Designing a nanobody against the ubiquitin-like domain of TBK1

The target is the ubiquitin-like domain of human serine/threonine-protein kinase TBK1.

Target sequence: MVIHVFSLQQMTAHKIYIHSYNTATIFHELVYKQTKIISSNQELIYEGRRLVLEPGRLAQHFPKTTEENPIFVVSRE

Starting nanobody, numbered sequentially along the chain: EVQLLESGGGEVQPGGSLRLSCAASGFTGEFYIMSWYRQAPGKQREWVSVISRSGTAYYAESVKGRFTISRDNAKNTLYLQMSSLRAEDTAVYYCAKAAWIGGVFQSYWGQGTLVTVKP

In silico complex, binder last:
């Protein structure tokens, strides 16, 4: 499945290819690979609100994303 | 060619207010996302606020409650209303906008406008 992410650090759009059964931990690692924002510094924003994904939450249960309605990521530091 | 131009910067006393604007030229479509950044002398550029095409806004914690972002989609113009300004808000403020043009993602940056909060 594809999760649309937008980095506010670089003003860049990203497509995260992930399996439906992969966890939020794997998602944060994939976001790090593309954005270089380390997992512990990733603050996620979805539809104007902070999004917190529990480490074991499966990708199939994440909020739905599009290119125009992505998960935003910003670095805490 | 697409160009972004910030305006409205200047000197202000602590507790004062300023309104920044960012006009776009050379683009007739709709930006899907518009954002403000700032860079203080000797520091890295930091994100300040973002607004989506639908008007949904989000703010960095350091400015939440003091700054308000807005956009006029008909004019492709971005605004930042700054209130309760502090010395740490002194920076060059940059506008950034993004769109899909012919299926290709493009982002654009302005040249910046200086905001100085004097003690």
């Amino acid at each position: 499945m594809v999760i649309h992410v937008f980095s506010l650090q670089q003003m860049t759009a990203h497509k995260i290819y992930i399996h439906s059964y992969n966890t939020a931990t794997i998602f944060h690692e994939l976001v790090y690979k593309q954005t270089k924002i380390i997992s512990s510094n990733q603050e996620l924003i979805y539809e104007g609100r902070r999004l917190v994904l529990e480490p074991g939450r499966l990708a199939q249960h994440f909020p739905k994303t599009t290119e125009e309605n992505p998960i935003f990521v910003v670095s805490r530091e | 060619e697409v160009q972004l131009l910030e305006s409205g910067g200047g000197e202000v006393q602590p507790g004062g207010s300023l309104r920044l604007s960012c006009a776009a030229s050379g683009f007739t479509g709709e930006f899907y996302i518009m954002s403000w950044y700032r860079q203080a002398p000797g520091k890295q550029r930091e994100w300040v606020s973002v607004i989506s095409r639908s008007g949904t806004a989000y703010y960095a914690e350091s400015v939440k409650g003091r700054f308000t972002i807005s956009r006029d989609n008909a004019k492709n113009t971005l605004y930042l209303q700054m209130s309760s300004l502090r010395a740490e808000d002194t920076a060059v403020y940059y506008c950034a906008k993004a769109a899909w043009i012919g299926g290709v993602f493009q982002s654009y940056w302005g040249q910046g406008t200086l905001v100085t909060v004097k003690p």

All structures and binding outcomes here are computed predictions, with no measured affinities behind them.

1. What do Y32->P and Y58->D do to the starting design, the first reference? Binder Y32 in CDR1 rests against target E68, while Y58 in CDR2 hydrogen-bonds to target E43 and contacts I45. Result: Computed binding goes down sharply, and the reference stays. The variant cannot be placed reliably on the target, so contacts offer no explanation. Proline may distort CDR1, or aspartate may be repelled by target E43.

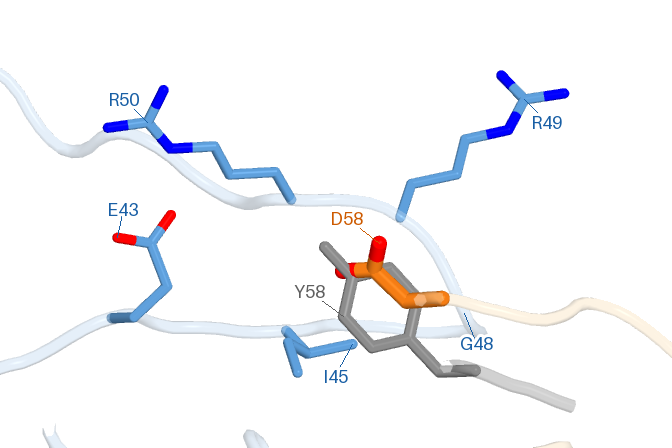
Y58->D near target E43, I45 and R49, with the old side chain gray, the new one orange and target residues blue. Dashes in these pictures mark polar contacts in a single prediction; some don't hold up in repeat predictions, and the text doesn't count them.

2. How does the binder respond to T56->I and W100->Y? T56 in CDR2 grazes target E47 and G48, and W100 in CDR3 lies against target E67. Result: Computed binding goes up, making this variant the reference. I56 settles against target E47, and Y100 keeps the E67 contact. Binder V50, A98 and S107 gain contacts with target F6, M11 or F72, suggesting a closer overall fit that cannot be assigned to either change alone.

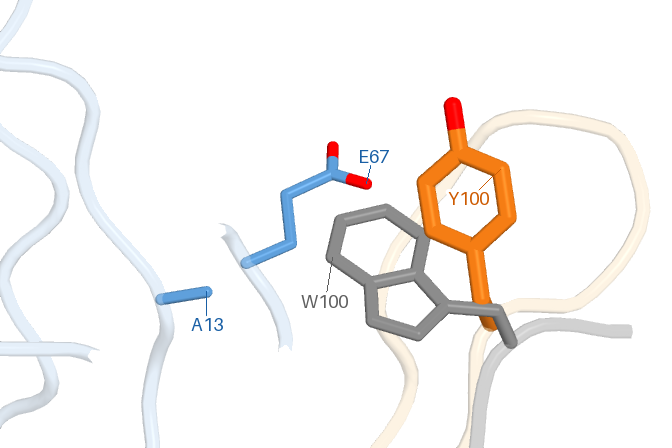
W100->Y with target A13 and E67.

3. What follows from Y100->N and S107->L, both in CDR3? Y100 contacts target E67, while S107 touches target M11 and hydrogen-bonds to its backbone. Result: Computed binding goes down steeply, and neither change is kept. N100 hydrogen-bonds to target E67, and L107 touches M11 without the backbone bond. Despite some new contacts elsewhere, binder I33 loses target F6 and M11, and binder Y32 loses E68. The bulkier leucine or the missing aromatic ring may unsettle the hydrophobic packing.

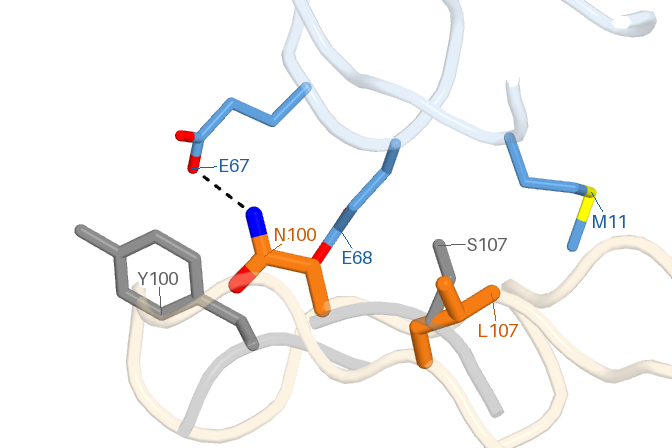
Y100->N and S107->L with target M11, E67 and E68.

4. What happens with Y58->S and A99->G? Y58 hydrogen-bonds to target E43 and lies along I45, G48 and R49, whereas A99 in CDR3 has no lasting target contact. Result: Computed binding goes up slightly, and both changes enter the reference. S58 still touches target I45, which binder W47 now reaches too, and G99 makes no steady contact. The tyrosine's hydrogen bond appears dispensable, and a smaller residue may let the framework sit closer.

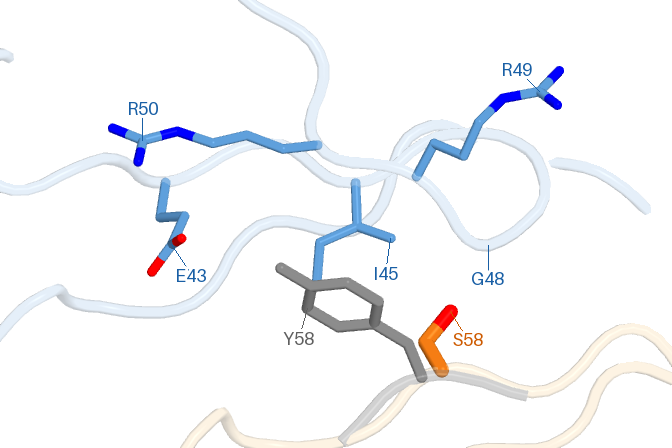
Y58->S with target E43, I45, G48 and R49.

5. How do S52->H and S107->F fare? S52 in CDR2 only brushes target E68, and S107 holds target M11 through contact and a backbone hydrogen bond. Result: Computed binding goes down a long way, so the reference stands. The nanobody docks differently, with H52 against target Q9, S75 and E77 and bonded to the S75 backbone, while F107 just reaches target L8. One or both rings probably fit poorly in the original arrangement.

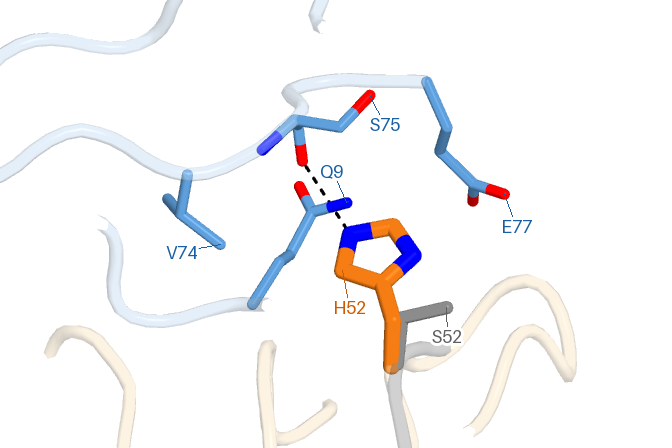
S52->H with target Q9, V74, S75 and E77, the old binder laid onto the new pose.

6. What is the effect of S35->I and A98->L? S35 in CDR1 sits against target M11, and A98 in CDR3 against target F6. Result: By a large margin, computed binding goes down, and the variant is dropped. I35 now meets target F6 and L8, and L98 stays on F6. However, binder Y37 loses its packing with target L8, binder F105 loses F6, and binder S107 loses its bond to M11. Added bulk seems to displace neighbors, even though it is hydrophobic like the target surface.

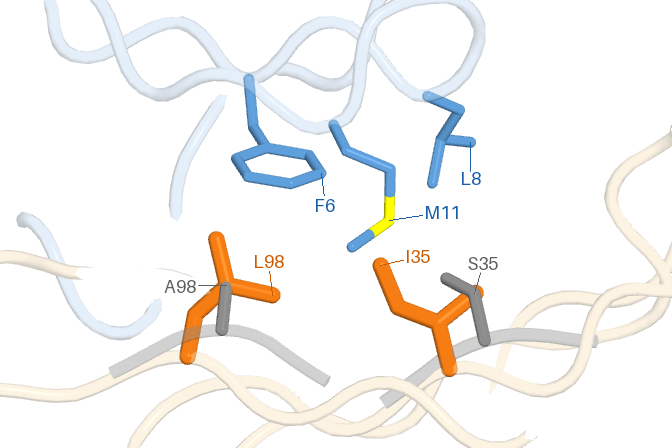
S35->I and A98->L with target F6, L8 and M11.

7. Where do Y32->S and S58->D lead? Y32 lies against target E67 and E68, and S58 touches target I45. Result: Computed binding goes down heavily, leaving the reference in place. S32 keeps only target E68, D58 contacts target I45 and G48, and binder R53 loses its salt bridge to E68. Both variants with D58 have now fared badly, which suggests that negative charge is unwelcome near target E43, though both also changed binder position 32.

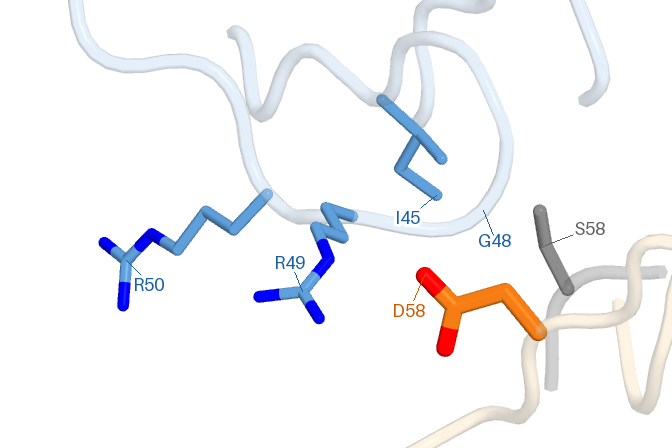
S58->D with target I45, G48, R49 and R50.

8. What comes of V50->Y, I56->R and F105->M? V50 in CDR2 contacts target L8 and F72, I56 contacts target E47, and F105 in CDR3 covers target F6 and A13. Result: Computed binding goes down sharply, and all three are discarded. Each new residue keeps the old partners, and Y50 adds target I45. Yet binder S35 loses target M11, binder Y100 loses E67, and binder E46 comes near the like-charged target E77. The larger residue at 50 may shift the binder, but no change is isolated.

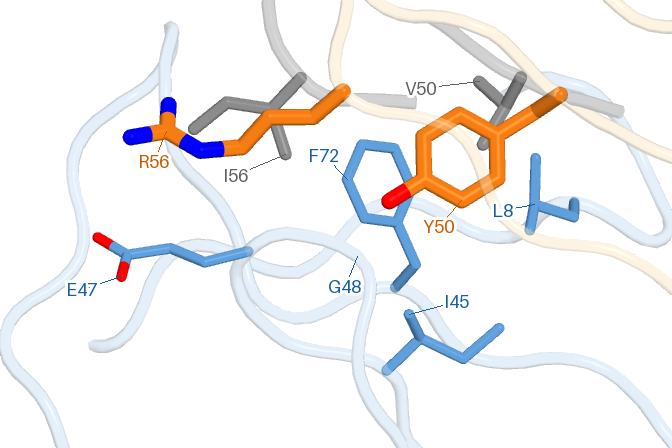
V50->Y and I56->R with target L8, I45, E47 and F72.

9. What do Y32->S and S107->A do together? Y32 touches target E67 and E68, and S107 hydrogen-bonds to the backbone of target M11. Result: Computed binding stays about level, and the reference is retained. S32 only skims target E68, and A107 touches M11 without the bond. Neither the ring at 32 nor that bond seems essential. This points toward D58 as the problem in variant 7, and toward bulk as any problem at position 107.

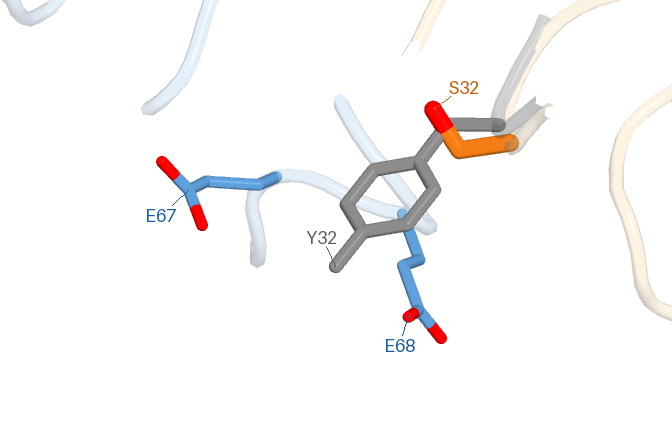
Y32->S with target E67 and E68.

10. How do I33->K and Y100->R affect the design? I33 in CDR1 nestles among target F6, M11, P70 and F72, while Y100 touches and hydrogen-bonds to target E67. Result: Computed binding goes down, and the changes are set aside. K33 bonds to the backbone of target E67 and E68, and R100 forms a salt bridge with E67. However, target M11 loses contact with binder positions 33 and 109. The new polar links may not repay the cost of placing a charge among hydrophobic residues.

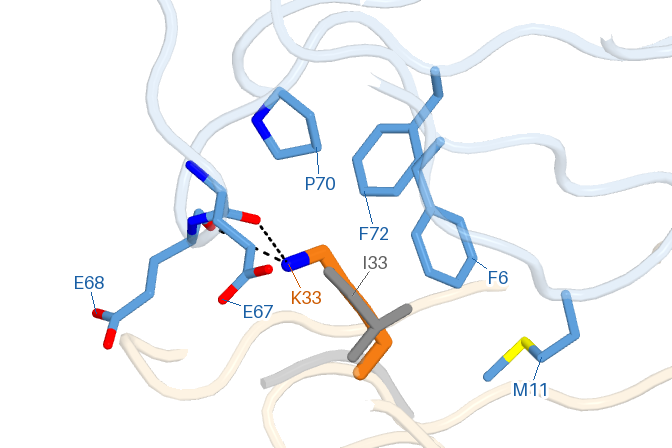
I33->K with target F6, M11, E67, E68, P70 and F72.

11. What happens with Y32->V, S52->Q and A57->T? Y32 contacts target E67 and E68, while in CDR2, S52 brushes target E68 and A57 brushes target G48. Result: Computed binding goes up, and this variant becomes the reference. Q52 hydrogen-bonds to target N69 and the E68 backbone, and leans on F72. V32 keeps target E68, and T57 remains peripheral. Glutamine's longer reach and its amide offer the likeliest explanation, although the three changes are not tested separately.

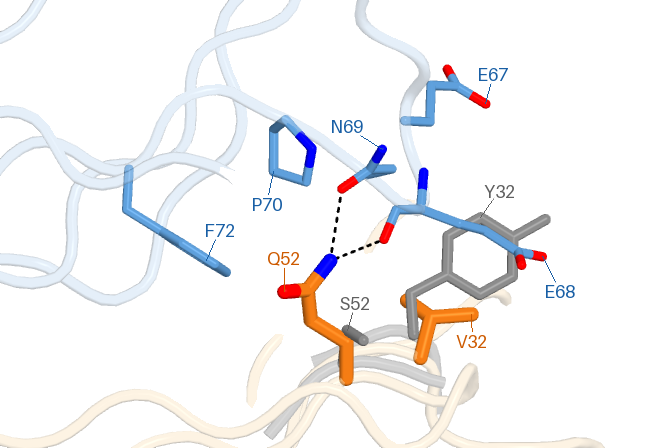
S52->Q and Y32->V with target E67, E68, N69 and F72.

12. What follows from R53->K and S107->A? R53 in CDR2 forms a salt bridge with target E68, and S107 touches and bonds to target M11. Result: There is little movement in computed binding, so the reference stays. K53 preserves the salt bridge, A107 hardly reaches target M11, and binder A98 loses target F6. Either positive side chain appears to serve at 53, and the serine's bond again looks optional.

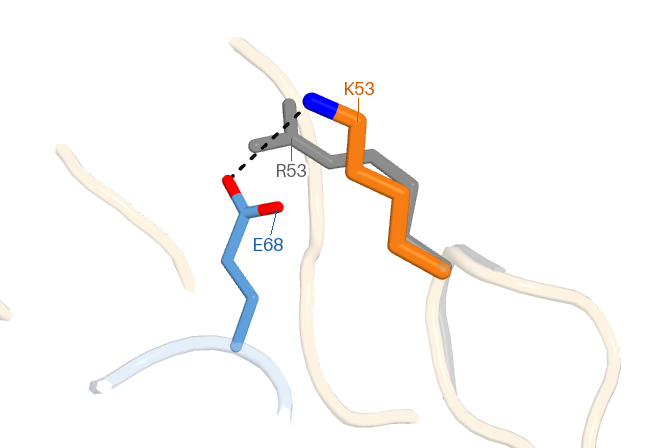
R53->K with target E68.

13. How does R53->K fare alongside G102->D? R53 pairs with target E68, and G102 in CDR3 has no stable target contact. Result: Computed binding is essentially unchanged, and neither change is adopted. K53 lies against target E68 and keeps the salt bridge, while binder I33 gains target P70. D102 makes no steady contact, which probably explains why its charge is tolerated.

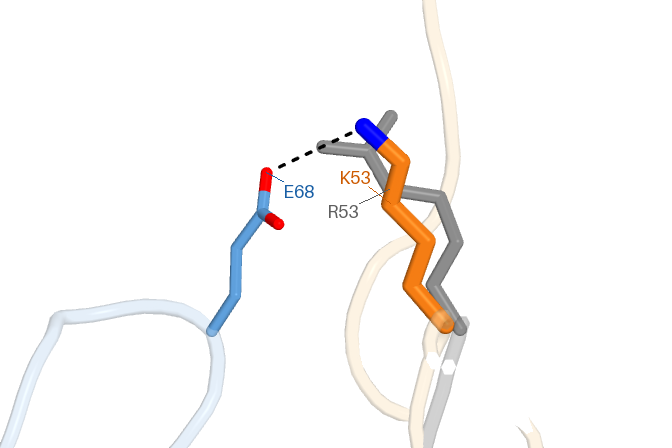
R53->K in this variant, beside target E68.

14. What is the effect of Q52->H, R53->Y and A96->M? Q52 bonds to target E68 and N69 and touches F72, R53 bridges to target E68, and A96 in CDR3 contacts target M11. Result: Computed binding goes down drastically, and the reference holds. No dependable bound arrangement emerges, so the cause is uncertain. Histidine may miss glutamine's hydrogen bonds, tyrosine cannot form the salt bridge, and methionine may crowd target M11.

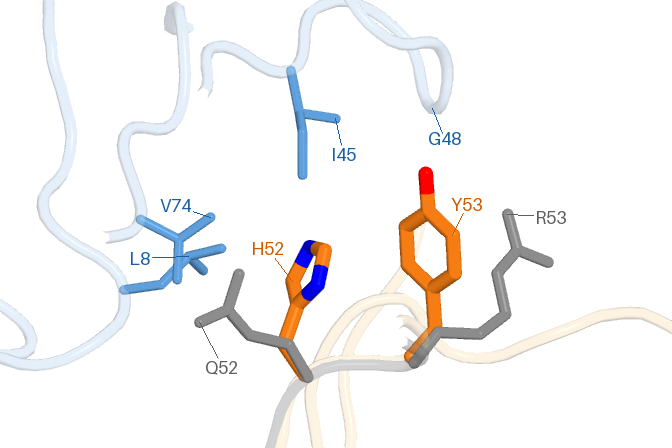
Q52->H and R53->Y with target L8, I45, G48 and V74, the old binder laid onto the new pose.

15. What comes of I56->T and Y100->W, which restore two starting residues? I56 rests on target E47, and Y100 touches and hydrogen-bonds to target E67. Result: Computed binding holds roughly steady, and the reference keeps I56 and Y100. T56 contacts target E47, and W100 contacts E67 without the bond. The benefit seen in variant 2 may depend on the surrounding sequence, but the contacts do not settle why.

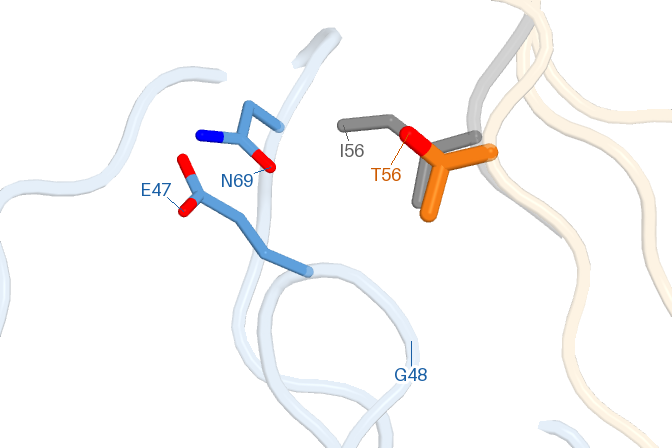
I56->T with target E47, G48 and N69.

16. How does the binder respond to T57->G and K97->W? T57 only grazes target G48, and K97 in CDR3 only grazes target M11. Result: Computed binding remains about the same, and the reference is kept. Both new residues stay marginal, which may explain the tolerance. Binder F105 gains target T12, while target M11 loses its contact with binder S35 and its bond to binder S107.

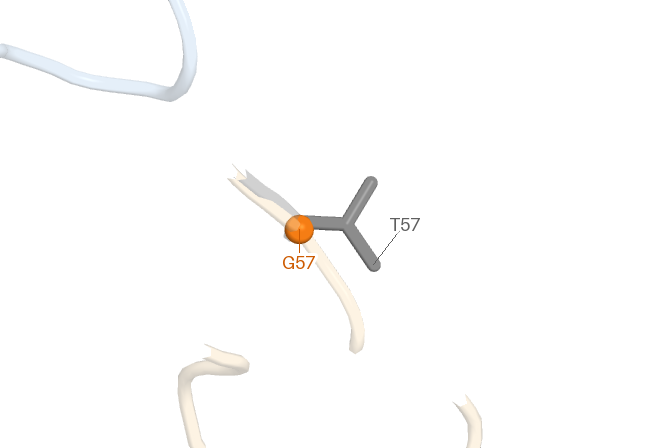
T57->G, with no target residue close enough to be drawn.

The best design is variant 11, whose computed binding is far above that of the start and whose interface is predicted with confidence. It carries Y32->V, S52->Q, T56->I, A57->T, Y58->S, A99->G and W100->Y.

Final sequence: EVQLLESGGGEVQPGGSLRLSCAASGFTGEFVIMSWYRQAPGKQREWVSVIQRSGITSYAESVKGRFTISRDNAKNTLYLQMSSLRAEDTAVYYCAKAGYIGGVFQSYWGQGTLVTVKP

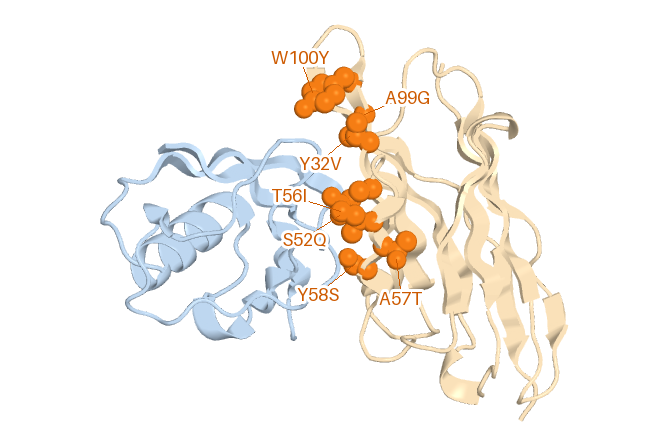
The final complex, with the target pale blue, the binder pale orange and side chains that differ from the start as orange spheres.

The predictions favor a binder that covers the target's hydrophobic patch of F6, L8, M11, I45, F72 and V74. Aliphatic I33 and V50 and aromatic Y37, W47, F105 and W109 provide that cover, with small residues at binder positions 35, 96, 98 and 107 fitting among them. Serine and alanine both serve at 107.

At the target's E67 to N69 loop, the predictions favor glutamine at binder position 52, arginine or lysine at 53, and tyrosine or tryptophan at 100. Serine suits binder position 58, while 32, 56, 57, 97 and 102 allow some variety.

The predictions argue against aspartate at 58, lysine at 33, histidine at 52, and extra bulk at 35, 50, 96, 98 or 107. Each warning is an inference from changes made in combination. Across these variants, a new contact tends to accompany better computed binding only when the packing around target F6, L8 and M11 survives.